Scientist: The target is a ParB/Sulfiredoxin domain-containing protein, or possibly one domain of it: MGKTYSVDALLDLTRNTPVVDFDLKRVTWMIDDDYDVKRMRAADISVPIIVTQLPTGEWVTLDGYHRVIKAAWQEKRKTIPAKIVTPQMLKTL

The starting minibinder is: MTEEEKRKIAREAFKEVAKANKQDFVFNNPIMERIIKSVIELGKGAKNKEEFRKVAIEAAQEFLVVVIFIFRNKDRDSYEYKSKNN

Here is the predicted structure of the unmutated complex.
Amino acid sequence: MGKTYSVDALLDLTRNTPVVDFDLKRVTWMIDDDYDVKRMRAADISVPIIVTQLPTGEWVTLDGYHRVIKAAWQEKRKTIPAKIVTPQMLKTL
Amino acid sequence: MTEEEKRKIAREAFKEVAKANKQDFVFNNPIMERIIKSVIELGKGAKNKEEFRKVAIEAAQEFLVVVIFIFRNKDRDSYEYKSKNN
């Protein structure tokens, strides 16, 4: 049976995870030039993104892709509120 | 072993792990290529094809959930989706 990894499960997993100011430069490498502009404009950059760090040191955005684009490119922010999770936490899903 | 051979092995490892876990996601995109590059770095000490394949399978198993959420993230943000469904 294929396991469904829902965004709601990710939000529940991180319910009590502290919010930190996160350096947007760490995750802008993920942005494609063909992103959905309407979703980006609608994004609320005050809502914490969810990120994790790969064993090789790369940071990845698990939730908040359009918030990252808006904050970094449209609003020219250096940081965004974020919850940091570990790959080990993700395995509990 | 060439870089292209390593990429092929790493992609096949992810496909194998995804199939074994009944996950169906697309591997032909720039984000997946960056993750494949990370797998190659993790396996840089491997001396042969068989040793590298073992590293690639282990990495795919550890990265599986992360990869699933990466692809899901590009489709929608959780906050925006919930707001539109209120």
């Amino acid at each position: 049976m294929g396991k469904t990894y829902s965004v709601d499960a990710l939000l529940d997993l991180t319910r009590n995870t502290p919010v930190v100011d996160f350096d947007l430069k760490r995750v802008t490498w993920m942005i494609d030039d063909d992103y959905d502009v309407k979703r980006m404009r609608a994004a609320d950059i005050s809502v914490p993104i969810i990120v994790t760090q790969l064993p090789t040191g790369e940071w990845v955005t698990l939730d908040g892709y359009h918030r990252v684009i808006k904050a970094a490119w449209q609003e020219k922010r250096k940081t965004i509120p974020a919850k940091i999770v570990t790959p080990q936490m993700l395995k509990t899903l | 072993m060439t870089e292209e051979e390593k990429r092929k092995i790493a992609r096949e490892a992810f496909k194998e792990v995804a199939k074994a876990n009944k996950q169906d996601f697309v591997f032909n995109n720039p984000i997946m290529e960056r993750i494949i590059k990370s797998v190659i770095e993790l396996g840089k000490g491997a001396k042969n094809k068989e040793e590298f394949r073992k590293v690639a399978i282990e990495a795919a198993q550890e990265f599986l959930v992360v990869v699933i959420f990466i692809f899901r993230n590009k489709d929608r943000d959780s906050y925006e989706y919930k707001s539109k469904n209120n």

Colleague: All structures and binding outcomes here are computed, not measured.

Scientist: What does Phe69Gly do, in the binder's third helix?

Colleague: It comes out far behind in the prediction. Phe69 lies against the target's Tyr5, Ser6, Leu10, Leu62 and Leu93, while the glycine variant has no reliable pose. Glycine probably leaves this largely hydrophobic patch uncovered, and may loosen the helix.

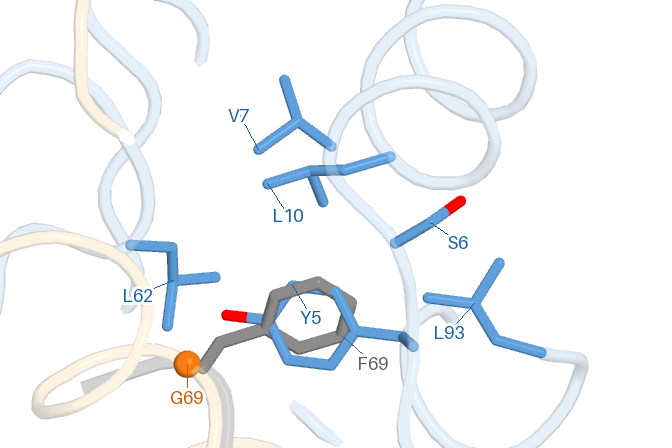
Phe69Gly near target Tyr5, Leu10, Leu62 and Leu93, with the old side chain gray, the new orange and target residues blue. Only one of the repeated predictions is pictured each time, with dashes for its possible hydrogen bonds; some don't hold up in repeat predictions, and the text doesn't count them.

Scientist: And Phe69Ile?

Colleague: It is about level by the score, so the parent, our best design so far, stays. Isoleucine keeps target Tyr5 and Leu62, loses Ser6, Leu10 and Leu93, and reaches Leu90. The site seems to need hydrophobic bulk, though not necessarily a ring.

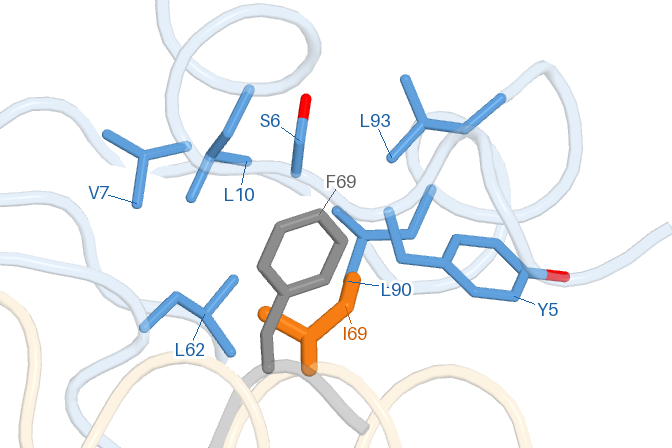
Phe69Ile with target Tyr5, Leu10, Leu62, Leu90 and Leu93.

Scientist: What about Glu41Tyr + Arg72Lys, in helices two and three?

Colleague: The pair comes out ahead in the prediction and becomes the parent. Glu41 touches target Thr56; tyrosine covers Pro55 too, which binder Leu42 now also meets. Lys72 only grazes target Tyr5 and Val7, whereas arginine rests on Val7. A ring against proline is plausibly useful, but neither change is isolated.

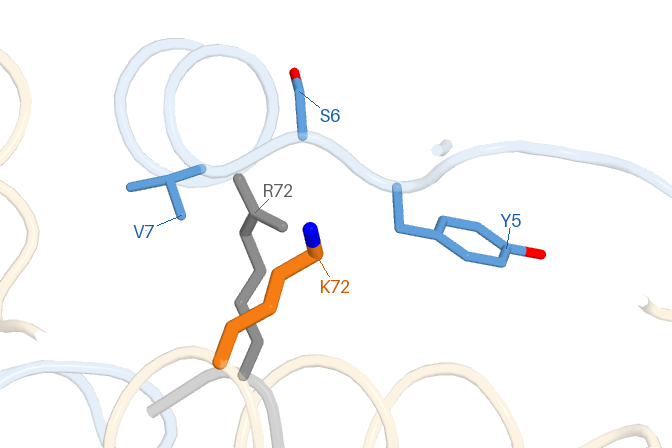
Arg72Lys with target Tyr5, Ser6 and Val7.

Scientist: How does Arg34His + Asp77Val + Tyr79Trp fare?

Colleague: It is inferior by the score. In helix two, His34 keeps target Trp29 and Glu58, hydrogen-bonding to the latter. However, the binder's loop residue Asp77 has hydrogen bonds to the target's Tyr65–Arg67 backbone and a salt bridge with Arg67, and valine merely brushes His66. In helix four, Trp79 loses tyrosine's contact with Arg67. The lost polar network is a likely cause, though the changes come together.

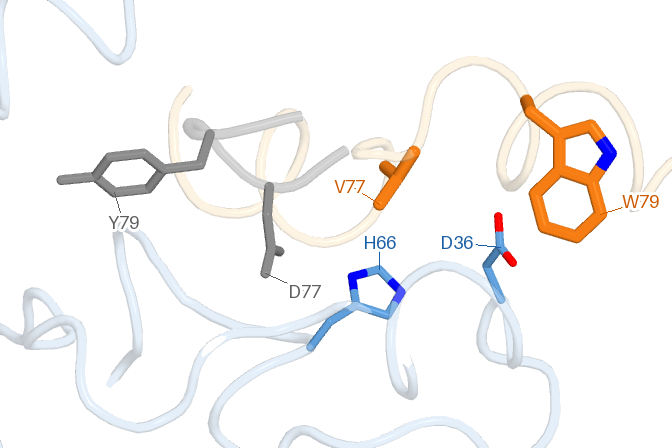
Asp77Val + Tyr79Trp with target Asp36 and His66, the old binder overlaid on the new pose.

Scientist: What happens with Ile31Val, in helix two?

Colleague: That comes out behind in the prediction. Both side chains touch target Trp29, and valine also meets Met30, so the contacts don't explain the drop.

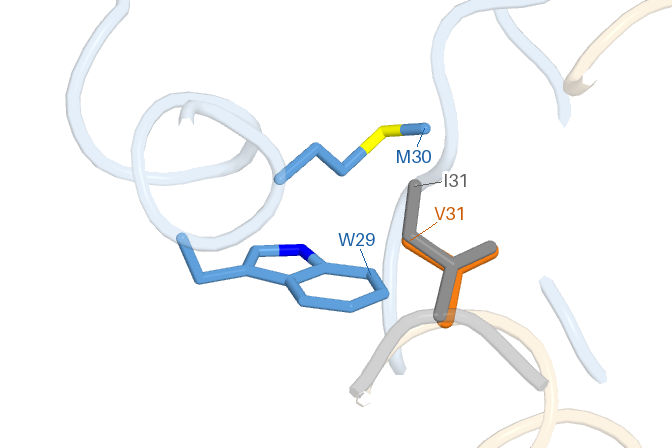
Ile31Val with target Trp29 and Met30.

Scientist: And Tyr41Arg?

Colleague: By the score, it is far inferior. Arginine keeps target Thr56 and forms a salt bridge with Glu58, but lets go of Pro55, as do binder Ser38 and Leu42. Binder Ile35 also leaves target Leu54. Covering this nonpolar patch seems worth more than the added charge pair.

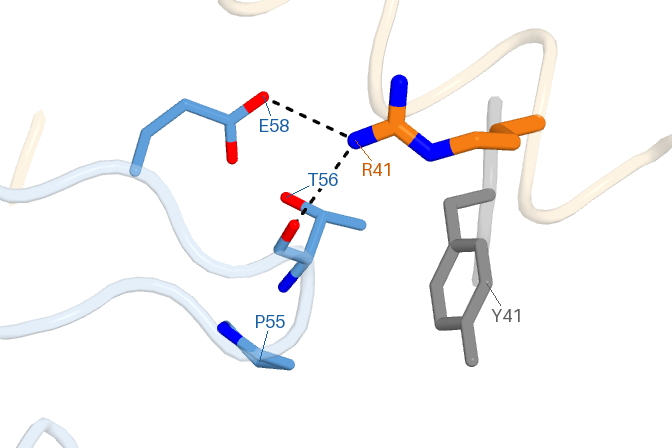
Tyr41Arg with target Pro55, Thr56 and Glu58.

Scientist: What does Asn21Ile do, in helix one?

Colleague: The prediction puts it far behind. Asparagine just skims target Met1 and Lys3, and isoleucine just skims Tyr5. Elsewhere, the binder's Ile35, Ser38 and Asn73 lose the target's Leu54, Pro55 and Leu62, respectively. The binder may sit differently, but the faint local contacts don't say why.

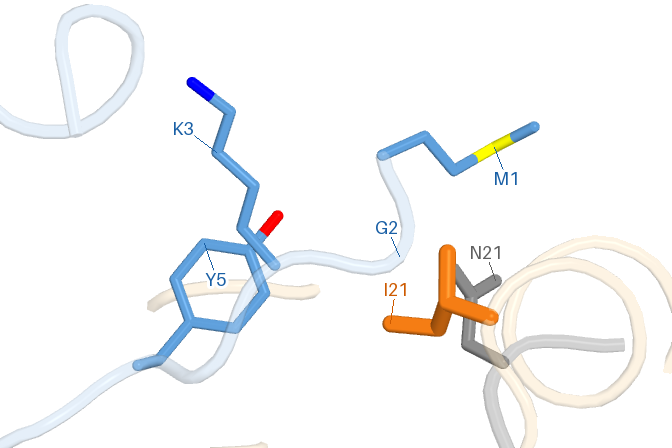
Asn21Ile with target Met1, Gly2, Lys3 and Tyr5.

Scientist: Suppose the step is Asn21Ile + Arg34Glu + Ser38Leu.

Colleague: It is far inferior by the score, and no dependable pose emerges. In the parent, Arg34 lies against target Trp29 and Glu58, while Ser38 touches Pro55 and hydrogen-bonds to Thr56. Glutamate could repel Glu58 and leucine could crowd Pro55, but Asn21Ile is already costly alone.

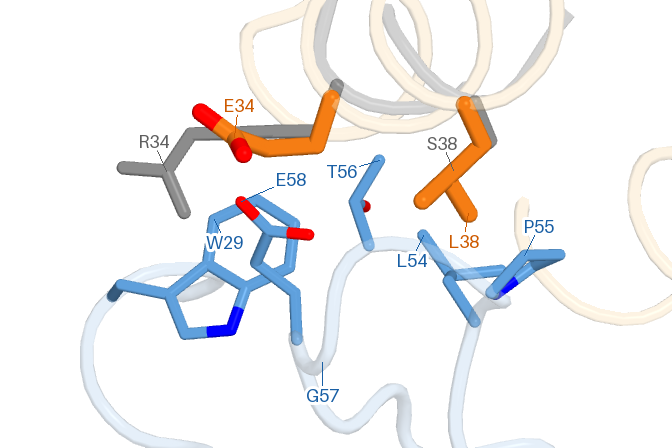
Ser38Leu + Arg34Glu with target Trp29, Pro55, Thr56 and Glu58, the variant overlaid on the parent's pose.

Scientist: How about Val65Phe, in helix three?

Colleague: This one comes out far behind in the prediction. Valine sits against target Tyr5 and Leu90; with phenylalanine, the binder's placement becomes uncertain. The ring is probably too large for that space.

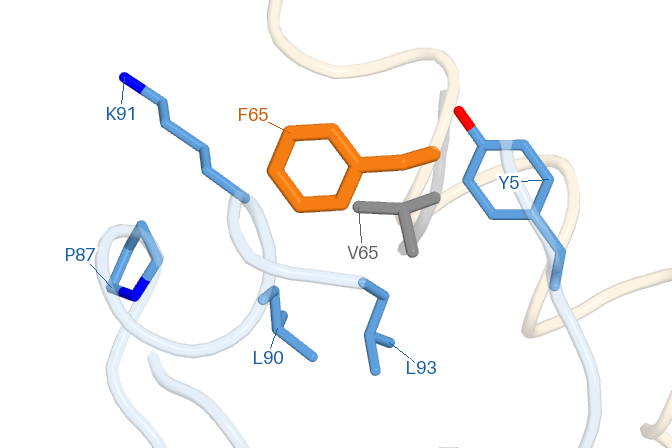
Val65Phe with target Tyr5, Pro87, Leu90, Lys91 and Leu93.

Scientist: And Lys74Met, further along that helix?

Colleague: It is far superior by the score and becomes the parent. Methionine gives up lysine's salt bridge with target Asp32 but stays against Tyr65. Binder Lys72 gains a hydrogen bond to the backbone of target Tyr5, although binder Ser38 loses its bond to Thr56. An uncharged chain may suit the aromatic neighbor better, since partly burying a charge is costly.

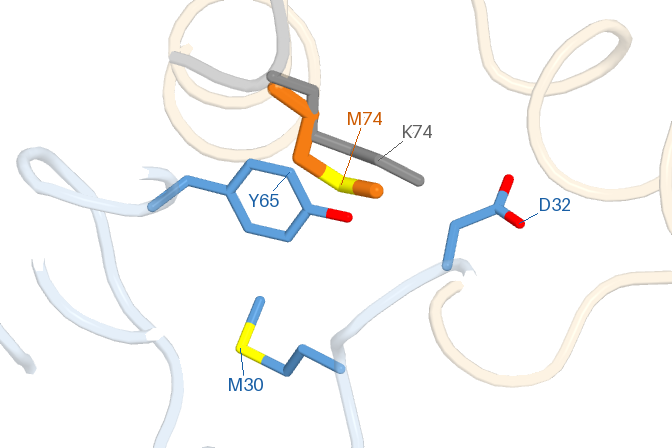
Lys74Met with target Met30, Asp32 and Tyr65.

Scientist: What comes of Arg76Lys, in the loop after helix three?

Colleague: It is inferior by the score. Both residues form a salt bridge with target Asp32, but lysine swaps arginine's hydrogen bond to the Asp34 backbone for a salt bridge. Binder Lys72 loses its bond to target Tyr5, and binder Asp75 approaches the like-charged target Asp36. Arginine's hydrogen bonding may position the loop better.

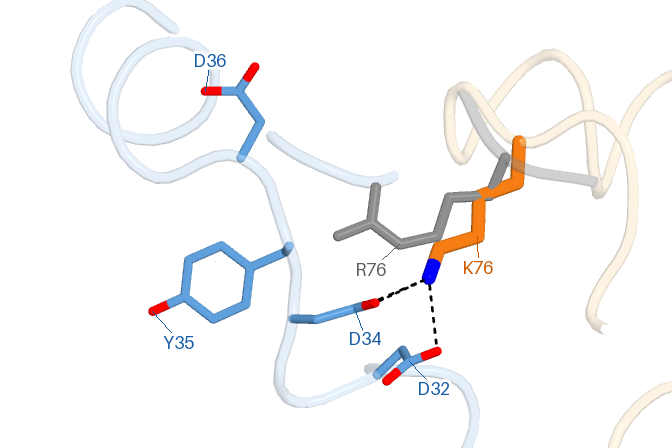
Arg76Lys with target Asp32, Asp34, Tyr35 and Asp36.

Scientist: What about Arg34Trp + Glu62Asn + Lys84Tyr?

Colleague: Together they come out far behind in the prediction. Trp34 keeps touching target Trp29 and Glu58, without arginine's salt bridge. In helix three, Asn62 trades contact with target Pro87 for a hydrogen bond to Lys91. Position 84, in helix four, has no lasting target contact either way. These contacts don't single out a cause.

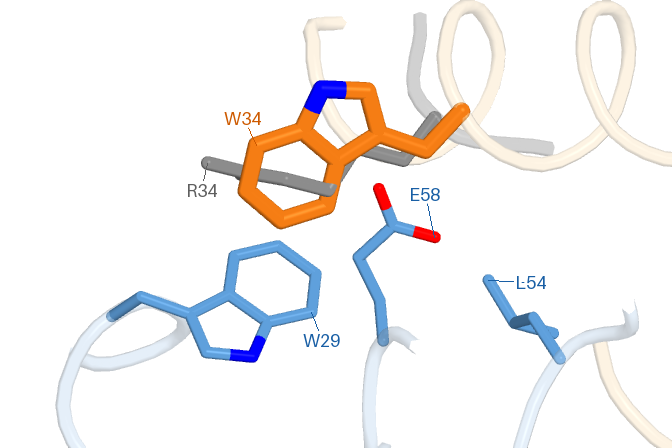
Arg34Trp with target Trp29, Leu54 and Glu58.

Scientist: And Arg34Ala + Ser38Ala + Phe63Leu?

Colleague: That combination is superior by the score, making it the parent. Ala34 still touches target Trp29 and Glu58, and binder Lys37 takes over the salt bridge with Glu58. Ala38 keeps target Pro55. In helix three, Leu63 loses phenylalanine's contact with Pro55 and only grazes Leu54. Small, helix-favoring alanines may let helix two settle closely, though no change can take the credit alone.

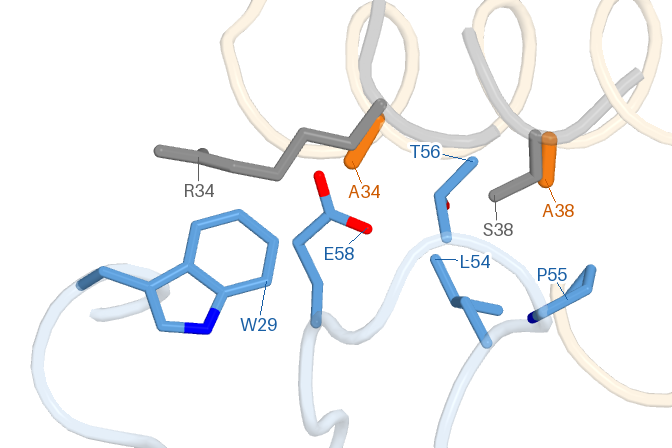
Arg34Ala + Ser38Ala with target Trp29, Leu54, Pro55, Thr56 and Glu58.

Scientist: What does Ala38Lys do?

Colleague: It comes out far behind in the prediction, without a trustworthy pose. Alanine sits right against target Pro55, where a long, charged side chain probably has no room.

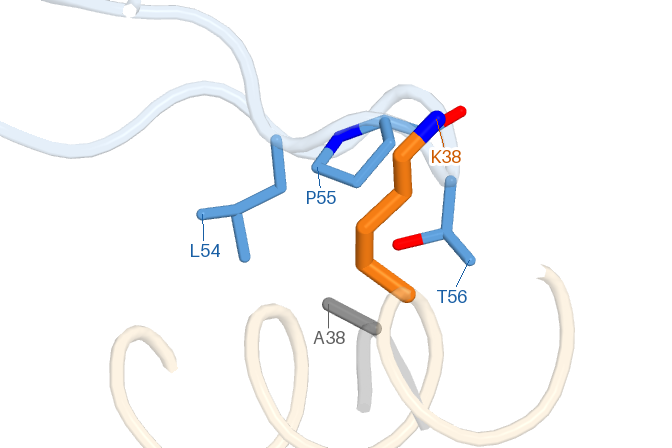
Ala38Lys with target Leu54, Pro55 and Thr56, the variant overlaid on the parent's pose.

Scientist: And Glu80Asn, in helix four?

Colleague: The score is essentially unchanged, and the parent stays. Glutamate has no persistent target contact here and asparagine hardly reaches target Asp32, so the position seems peripheral.

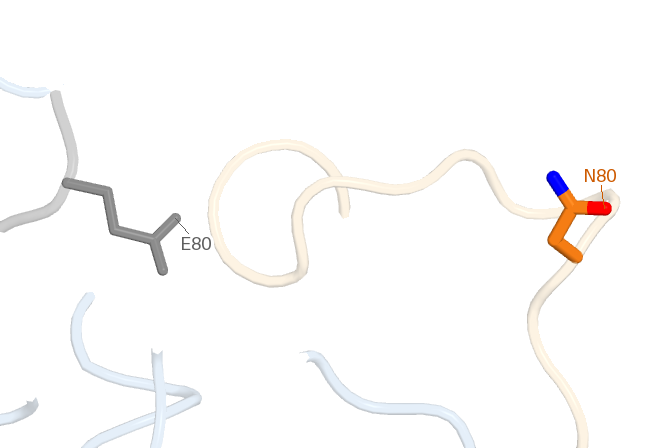
Glu80Asn, with the old binder overlaid on the new pose and no target residue close enough to draw.

Scientist: How does Ala38Phe + Asn73Arg fare?

Colleague: It is far inferior by the score, with no well-defined pose. Ala38 adjoins target Pro55, while Asn73, in helix three, nestles against target Leu62, Asp63 and Tyr65 and hydrogen-bonds to the backbone of Gly64 and Tyr65. Either larger replacement could disrupt a close fit.

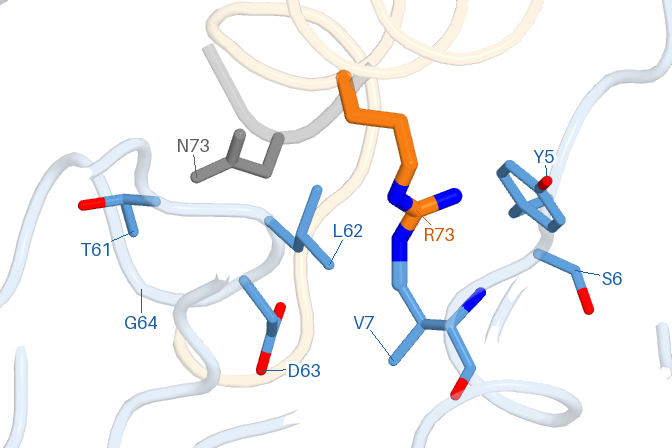
Asn73Arg with target Tyr5, Val7, Leu62, Asp63 and Gly64.

Scientist: Which design is best overall?

Colleague: The one carrying Arg34Ala + Ser38Ala + Glu41Tyr + Phe63Leu + Arg72Lys + Lys74Met. It comes out far ahead of the start in the prediction, with a confidently modelled interface: MTEEEKRKIAREAFKEVAKANKQDFVFNNPIMEAIIKAVIYLGKGAKNKEEFRKVAIEAAQELLVVVIFIFKNMDRDSYEYKSKNN

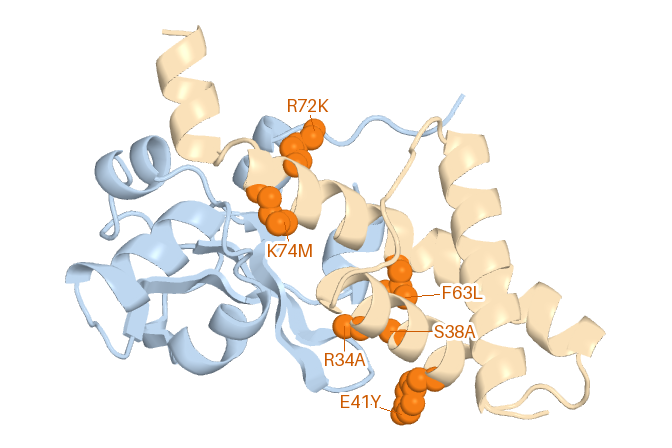
The final complex, with the target pale blue, the binder pale orange and side chains that differ from the start as orange spheres.

Scientist: So what does this target want from a binder?

Colleague: The predictions favor nonpolar cover from two helices. On helix three, that means a bulky hydrophobic residue at 69, phenylalanine or isoleucine, against target Tyr5 and Leu62, with a compact valine at 65. Ile70 covers target Met30 and Val60, methionine at 74 suits target Tyr65, and Asn73 supplies hydrogen bonds to the target backbone.

On helix two, they favor isoleucine at 31 beside target Trp29, tyrosine at 41 over Pro55 and Thr56, and a small residue at 38. Alanine is accommodated at 34, with Lys37 pairing with target Glu58. Elsewhere in the binder, they favor keeping Asn21 and Arg76, and less certainly Asp77.

They argue against stripping the side chain from 69, crowding 38 or 65, and giving up nonpolar contact for a salt bridge, as with arginine at 41.